# Side-chain changes in a minibinder against the ATP synthase epsilon chain

A binder to the ATP synthase epsilon chain of Sulfurimonas denitrificans faces a chemically mixed site. Strands and loops present aliphatic side chains, a proline and a tryptophan alongside glutamates, and the problem is to cover the nonpolar surface without depriving those charges of water or a polar partner.

Target sequence: MSKLKLEILTPNGVIYNGEALSVTLPGEEGEFGVLAEHSSLITLLEAGVIDIEKEDKSVESVLINWGVVEVDEKKVIVLVEGAVAIRGDSESAVAKALNDAKELIESIKDNNPAIATVTARLESAAQNLL

Starting binder sequence: NEFEREARRQLRAFGASEEQVNRYRAIVVGDRVLILPPERERDALRPPPEFALVHELPSGGDVLYLFERRR

In silico complex, binder last:
């Protein structure tokens, strides 16, 4: 199966730089998926969760507040104001990720309908790590 | 924070008034500056000479401007 290169960049640094089988992105019209050899596009991203399917079929989740994605046939570049990767190999690392995620959610404008969905996704992702 | 201050500094360098700085959103990563005016506002500001507008993305009531440092 073909792989795509994915970069997720913030002003704080690189959140993800690697290969993926697919990536799911929170677009204005809802979530959409990108595989290798996707046609070119650039579009705005809203608050939500990026899901990254890796070669071993594991899924890594990254919470974002807003940004843009640029897609071409081999590469996906995401530029976002803030992002938190939901990953960790210990209880303290997972707790830190959850706390960082809660702080990012607080920066999202009030009454954003994505907040409940993001919170549920974060709780599910944290359970899978523990 | 330092990155919010850098975004506001770039907005001023792009000619934003202080009122615009408080309403515009911007992301500065490496050689790229992403500017999002408030809803329904379409003023891309005036990029400094070292930046070029590379994308203008109308989306619903918004327009997103992506600038890239030349060279």
């Amino acid at each position: 199966m073909s792989k795509l290169k994915l970069e997720i960049l913030t002003p704080n640094g690189v959140i993800y730089n690697g290969e993926a089988l697919s990536v799911t992105l929170p677009g204005e019209e809802g979530e959409f998926g990108v595989l290798a050899e996707h046609s070119s596009l650039i579009t705005l991203l809203e608050a939500g969760v990026i899901d990254i399917e890796k070669e071993d079929k594991s899924v890594e989740s990254v919470l974002i507040n807003w940004g843009v994605v640029e897609v071409d046939e081999k590469k996906v570049i995401v530029l976002v104001e803030g992002a938190v990767a939901i990953r960790g190999d210990s209880e303290s690392a997972v707790a830190k990720a959850l706390n960082d995620a809660k702080e990012l959610i607080e920066s999202i404008k009030d009454n954003n309908p994505a907040i409940a969905t993001v919170t549920a996704r974060l709780e599910s992702a944290a359970q899978n790590l523990l | 924070n330092e990155f919010e201050r850098e975004a506001r500094r770039q907005l001023r360098a792009f000619g934003a008034s202080e009122e615009q700085v408080n309403r515009y959103r911007a992301i500065v990563v490496g050689d790229r500056v992403l500017i999002l005016p408030p809803e329904r506002e379409r003023d891309a500001l005036r990029p400094p000479p070292e930046f070029a507008l590379v994308h203008e993305l109308p989306s619903g009531g918004d327009v997103l401007y992506l600038f890239e440092r030349r060279r």

At the start, the binder's strands lie against target residues including Ile42, Leu44, Trp66 and Val68, and its first helix meets target Pro11 and Asn12. All structures and effects on binding described here are computed, and none has been tested experimentally. Every mutation is in the binder, and each trial is compared with the working design, the best one up to that point.

## Trial 1

With arginine in place of Phe3, leucine in place of Ile27 and isoleucine in place of Leu57, predicted affinity is higher, and all three enter the working design. Binder Arg3 keeps the ring's contacts with target Pro11 and Asn12, adding a salt bridge to target Glu81 and a hydrogen bond to its backbone. Binder Ile57 also reaches target Thr43, while Leu27 gives up target Pro11. The new polar contacts are a plausible cause, although no mutation is tested alone.

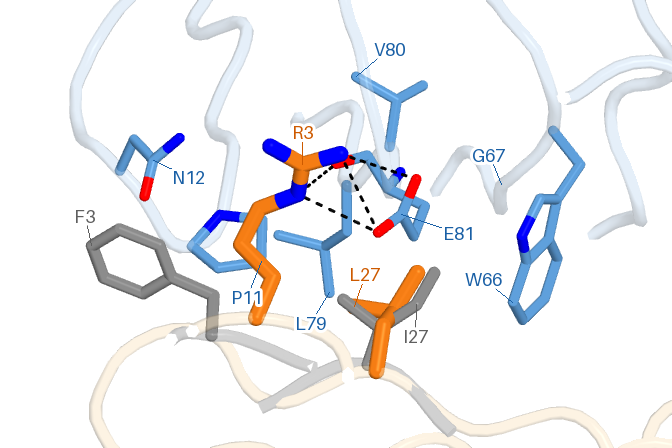
Arginine in place of Phe3 and leucine in place of Ile27, with old side chains gray, new ones orange, and target residues including Pro11, Trp66 and Glu81 blue. The close-ups each come from a single predicted structure, whose polar contacts are dashed; the text counts only contacts that most of the models share.

## Trial 2

Serine in place of Val28, phenylalanine in place of Arg32 and valine in place of Ile57 leave predicted affinity about level, so none is kept. Binder position 28 only grazes target Pro11 either way. Binder Phe32 loses the arginine's salt bridge with target Glu70 and its contact with target Leu79, and Val57 no longer reaches target Thr43. These contacts may be dispensable, or their loss may be offset elsewhere.

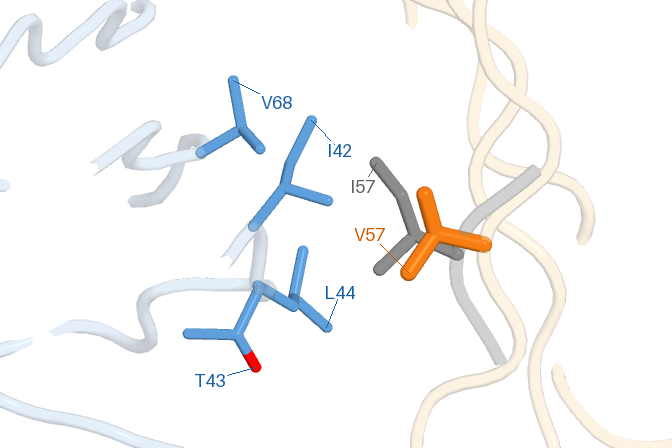
Valine in place of Ile57, beside target Ile42, Thr43, Leu44 and Val68.

## Trial 3

Histidine in place of Arg3 and alanine in place of Ser59 give a predicted gain and are carried forward. Binder His3 trades the arginine's bonds with target Glu81 for a hydrogen bond to target Asn12. Binder Ala59 rests against target Leu44, whereas serine bonded to target Glu28. A methyl group against leucine may be worth more than a hydrogen bond that competes with water, but either mutation could be responsible.

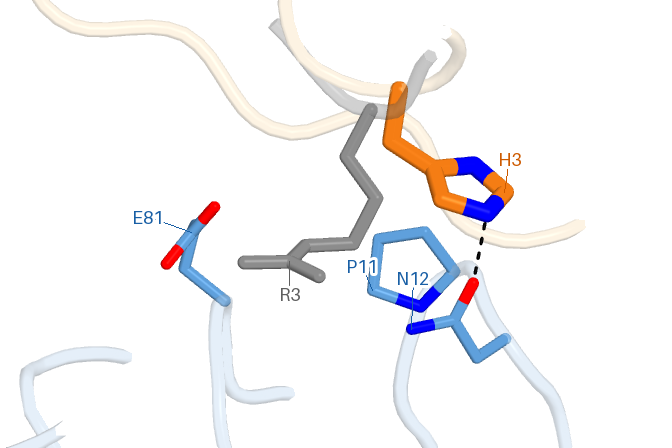
Histidine in place of Arg3, near target Pro11, Asn12 and Glu81.

## Trial 4

Glutamine in place of Val29 is expected to reduce affinity, and valine stays. On the binder's first strand, valine fits against target Leu9, Thr10, Pro11 and Leu79, of which glutamine retains only the leucines. A compact, branched hydrocarbon probably suits this largely nonpolar patch better than a flexible chain ending in an amide.

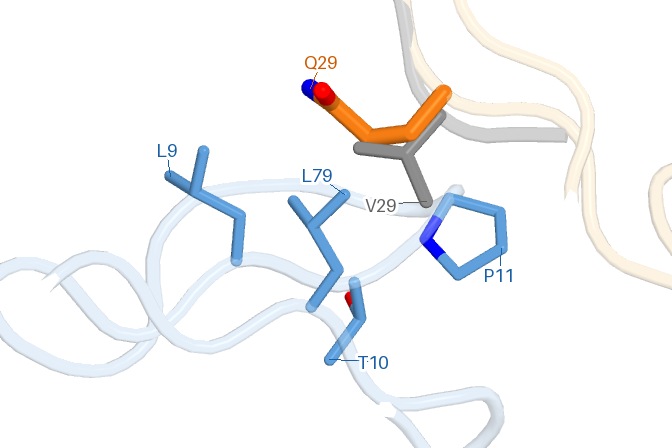
Glutamine in place of Val29, with target Leu9, Thr10, Pro11 and Leu79.

## Trial 5

Phenylalanine in place of Arg25 and histidine in place of Ala59 produce a large predicted loss, and both are dropped. Binder Phe25 still lies against target Trp66, and His59 keeps target Leu44 while bonding to target Glu28. However, the backbone of binder Gly60 loses its own hydrogen bond to that glutamate, and binder Leu64 leaves target Val68. The bulkier histidine may displace its neighbors, though the phenylalanine could also contribute.

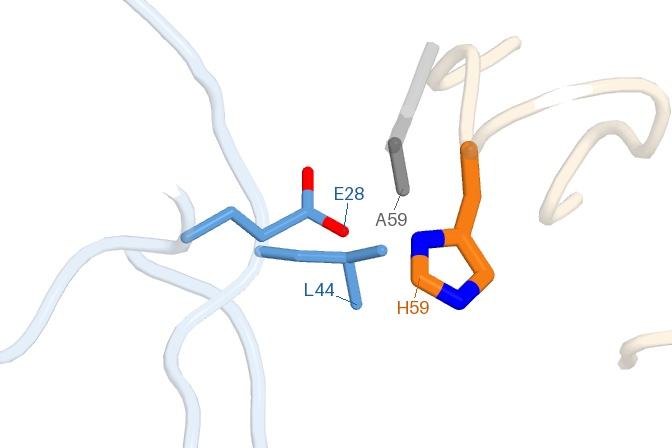
Histidine in place of Ala59, beside target Glu28 and Leu44.

## Trial 6

For serine in place of His3 and glutamate in place of His55, the predicted effect is neutral, and the working design stands. Binder Ser3 stays on target Pro11 and hydrogen-bonds to target Glu81 instead of Asn12. Binder Glu55 touches target Ile42 as histidine did. Both positions appear to tolerate some polar exchanges.

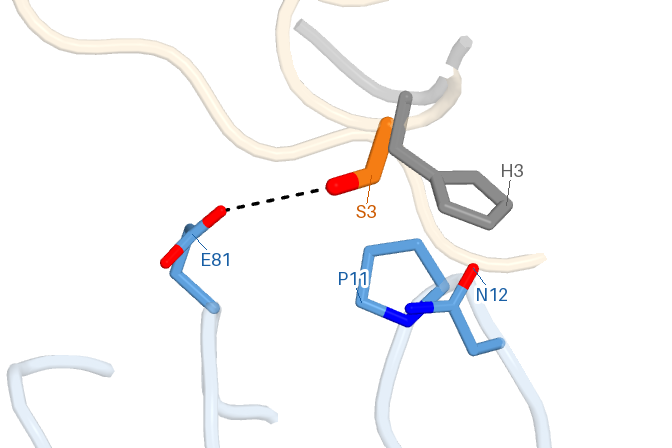
Serine in place of His3, near target Pro11, Asn12 and Glu81.

## Trial 7

Arginine in place of Glu4 is expected to enhance affinity and joins the working design. The glutamate, on the binder's first helix, has no lasting contact with the target, whereas arginine forms a salt bridge with target Glu81. Because this mutation comes alone, the gain belongs to it, most likely through the pairing of opposite charges.

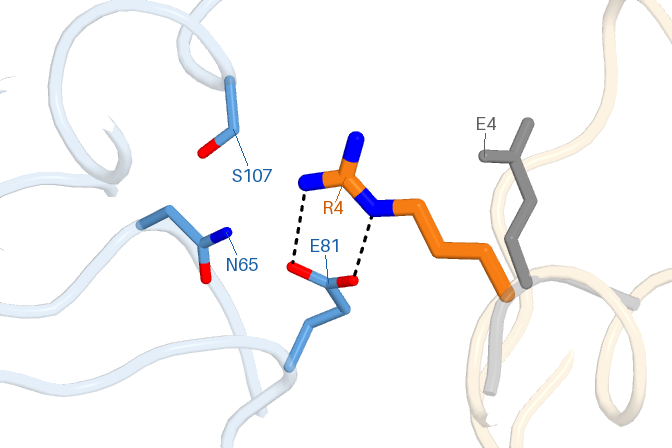
Arginine in place of Glu4, with target Asn65, Glu81 and Ser107.

## Trial 8

With isoleucine in place of Leu27 and phenylalanine in place of Leu34, the design is less likely to bind, by the model, and neither is adopted. Binder Ile27 adds target Pro11 and Leu79, and Phe34 reaches the same leucine while keeping target Val68. Meanwhile, binder Val29 loses target Leu9 and Thr10. Added bulk may disturb neighboring packing, so more contact at the mutated positions need not mean a better fit.

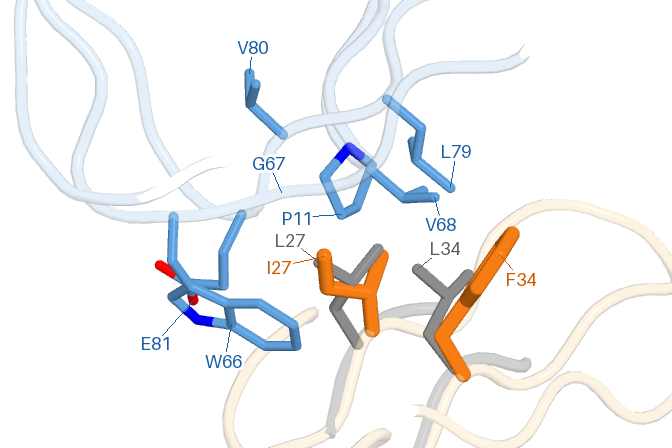
Isoleucine in place of Leu27 and phenylalanine in place of Leu34, among target Pro11, Trp66, Val68 and Leu79.

## Trial 9

Leucine in place of Arg4 and glutamate in place of Ala13 bring a slight predicted loss and are set aside. Binder Leu4 cannot form the salt bridge with target Glu81. Binder His3, which bonds to that glutamate in the working design, also lets go. Since binder position 13 has no persistent target contact in either form, the lost polar contacts are the likelier explanation.

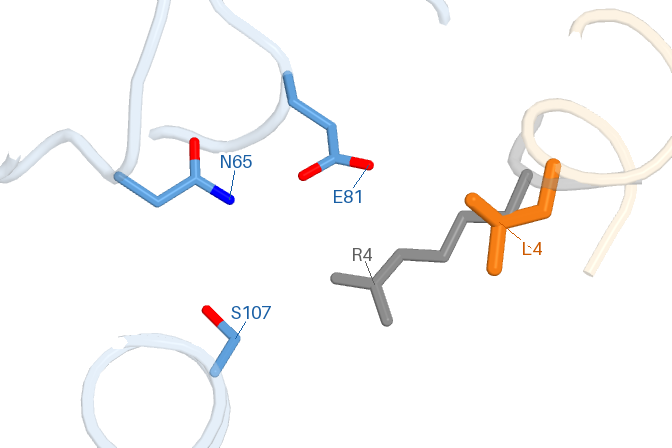
Leucine in place of Arg4, with target Asn65, Glu81 and Ser107.

## Trial 10

With tyrosine in place of both Arg25 and Arg32, and aspartate in place of His55, predicted affinity is far lower, and all are discarded. Binder Tyr25 and Asp55 still meet target Trp66 and Ile42, respectively. Binder Tyr32 adds target Ile77 but replaces the salt bridge to target Glu70 with a hydrogen bond, and binder His3 and Arg4 both release target Glu81. Together the mutations make the binder more negative, which plausibly suits this acidic site poorly.

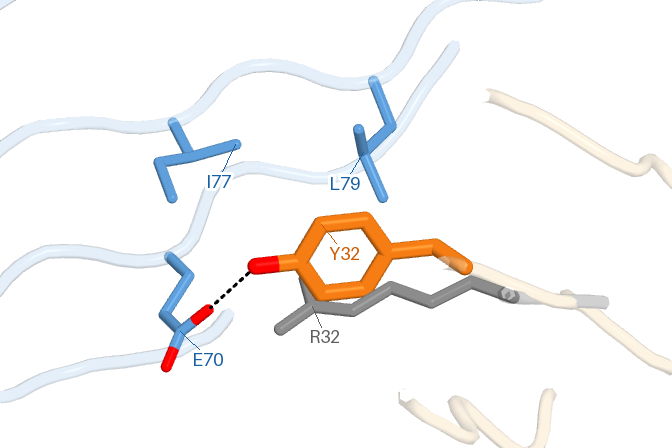
Tyrosine in place of Arg32, beside target Glu70, Ile77 and Leu79.

## Trial 11

Serine in place of His3 and isoleucine in place of Leu34 make little difference to predicted affinity and are not retained. Binder Ser3 keeps target Pro11 but loses target Glu81. Binder Ile34 gains target Leu79, while binder Leu64 loses target Val68. These changes may roughly cancel.

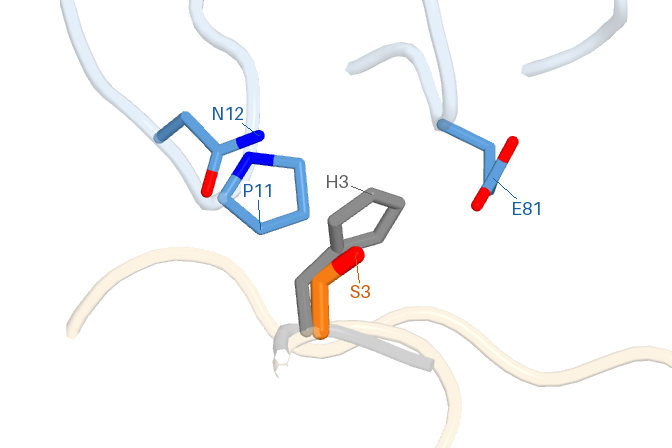
Serine in place of His3, alongside target Pro11, Asn12 and Glu81.

## Trial 12

Valine in place of Ala59 and glutamine in place of Glu68 have a negative predicted effect, leaving the working design unchanged. Binder position 68 has no stable target contact before or after. Binder Val59 presses on target Leu44, which alanine now only brushes, but the backbone bond from binder Gly60 to target Glu28 disappears. The same happens with histidine in trial 5, suggesting limited room at position 59.

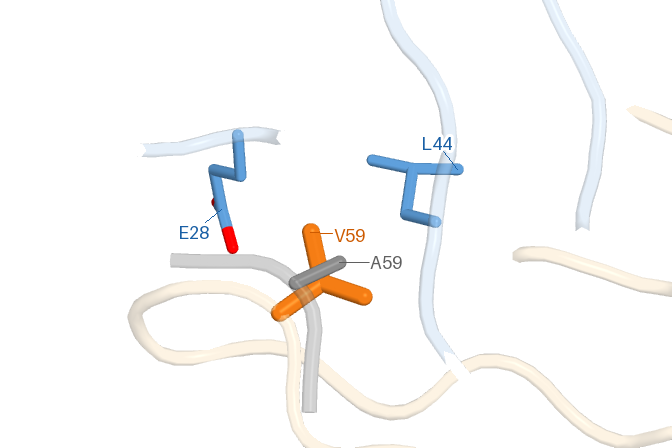
Valine in place of Ala59, beside target Glu28 and Leu44.

## Trial 13

Isoleucine in place of Leu27, arginine in place of Glu39 and alanine in place of Gly61 yield a predicted gain, and all are kept. Binder Ile27 recovers target Pro11, and binder Leu36 settles on target Leu44 and Trp66. Those contacts also appear in the unfavorable trial 8, so they do not alone explain the result. Neither mutated loop residue steadily touches the target, but their effects on charge or flexibility, or the absence of binder Phe34, may matter.

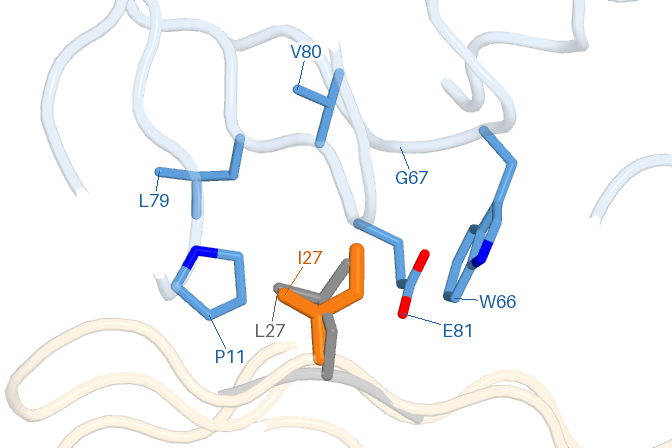
Isoleucine in place of Leu27, among target Pro11, Trp66, Val80 and Glu81.

## Trial 14

With serine in place of Asn1 and threonine in place of Ser17, predicted affinity is essentially unchanged, and neither is carried forward. Both binder loop positions lack sustained target contact before and after, consistent with a neutral result.

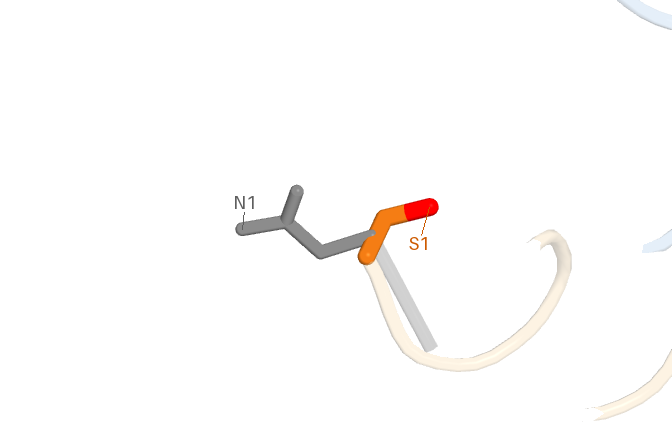
Serine in place of Asn1, with no target residue near enough to be drawn.

## What the predictions favor

The best design comes from trial 13, with far higher predicted affinity than the start and a confidently modeled interface. It differs from the start by His3, Arg4, Arg39, Ile57, Ala59 and Ala61.

Final binder sequence: NEHRREARRQLRAFGASEEQVNRYRAIVVGDRVLILPPRRERDALRPPPEFALVHEIPAGADVLYLFERRR

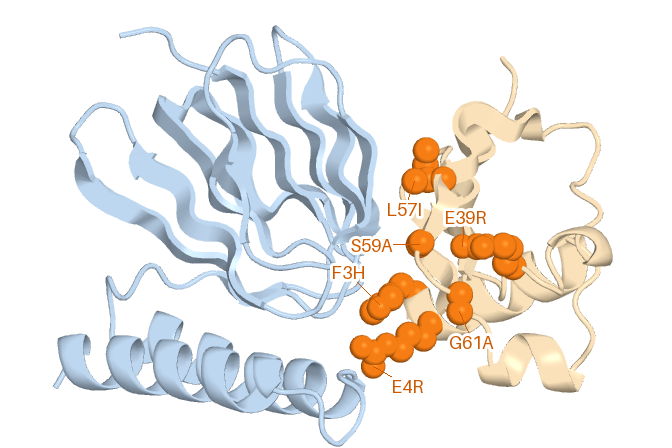
The final complex, with the target pale blue, the binder pale orange, and side chains that differ from the start as orange spheres.

The predictions favor an aliphatic binder face: Ile27 and Val29 around target Pro11, Leu34 and Leu64 on target Val68, Leu36 on target Leu44 and Trp66, and Ile57 on target Ile42. Binder position 59 appears best kept small. The target's glutamates favor polar partners, most clearly binder Arg4 for target Glu81. Binder His3 and His55 bond to target Glu81 and Glu70, respectively, but seem more replaceable.

The predictions disfavor glutamine at binder position 29. With less certainty, because these mutations come in combinations, they also argue against bulk at 59, phenylalanine at 34, an aromatic ring in place of Arg25 against target Trp66, and exchanging interface arginines for a more negative surface.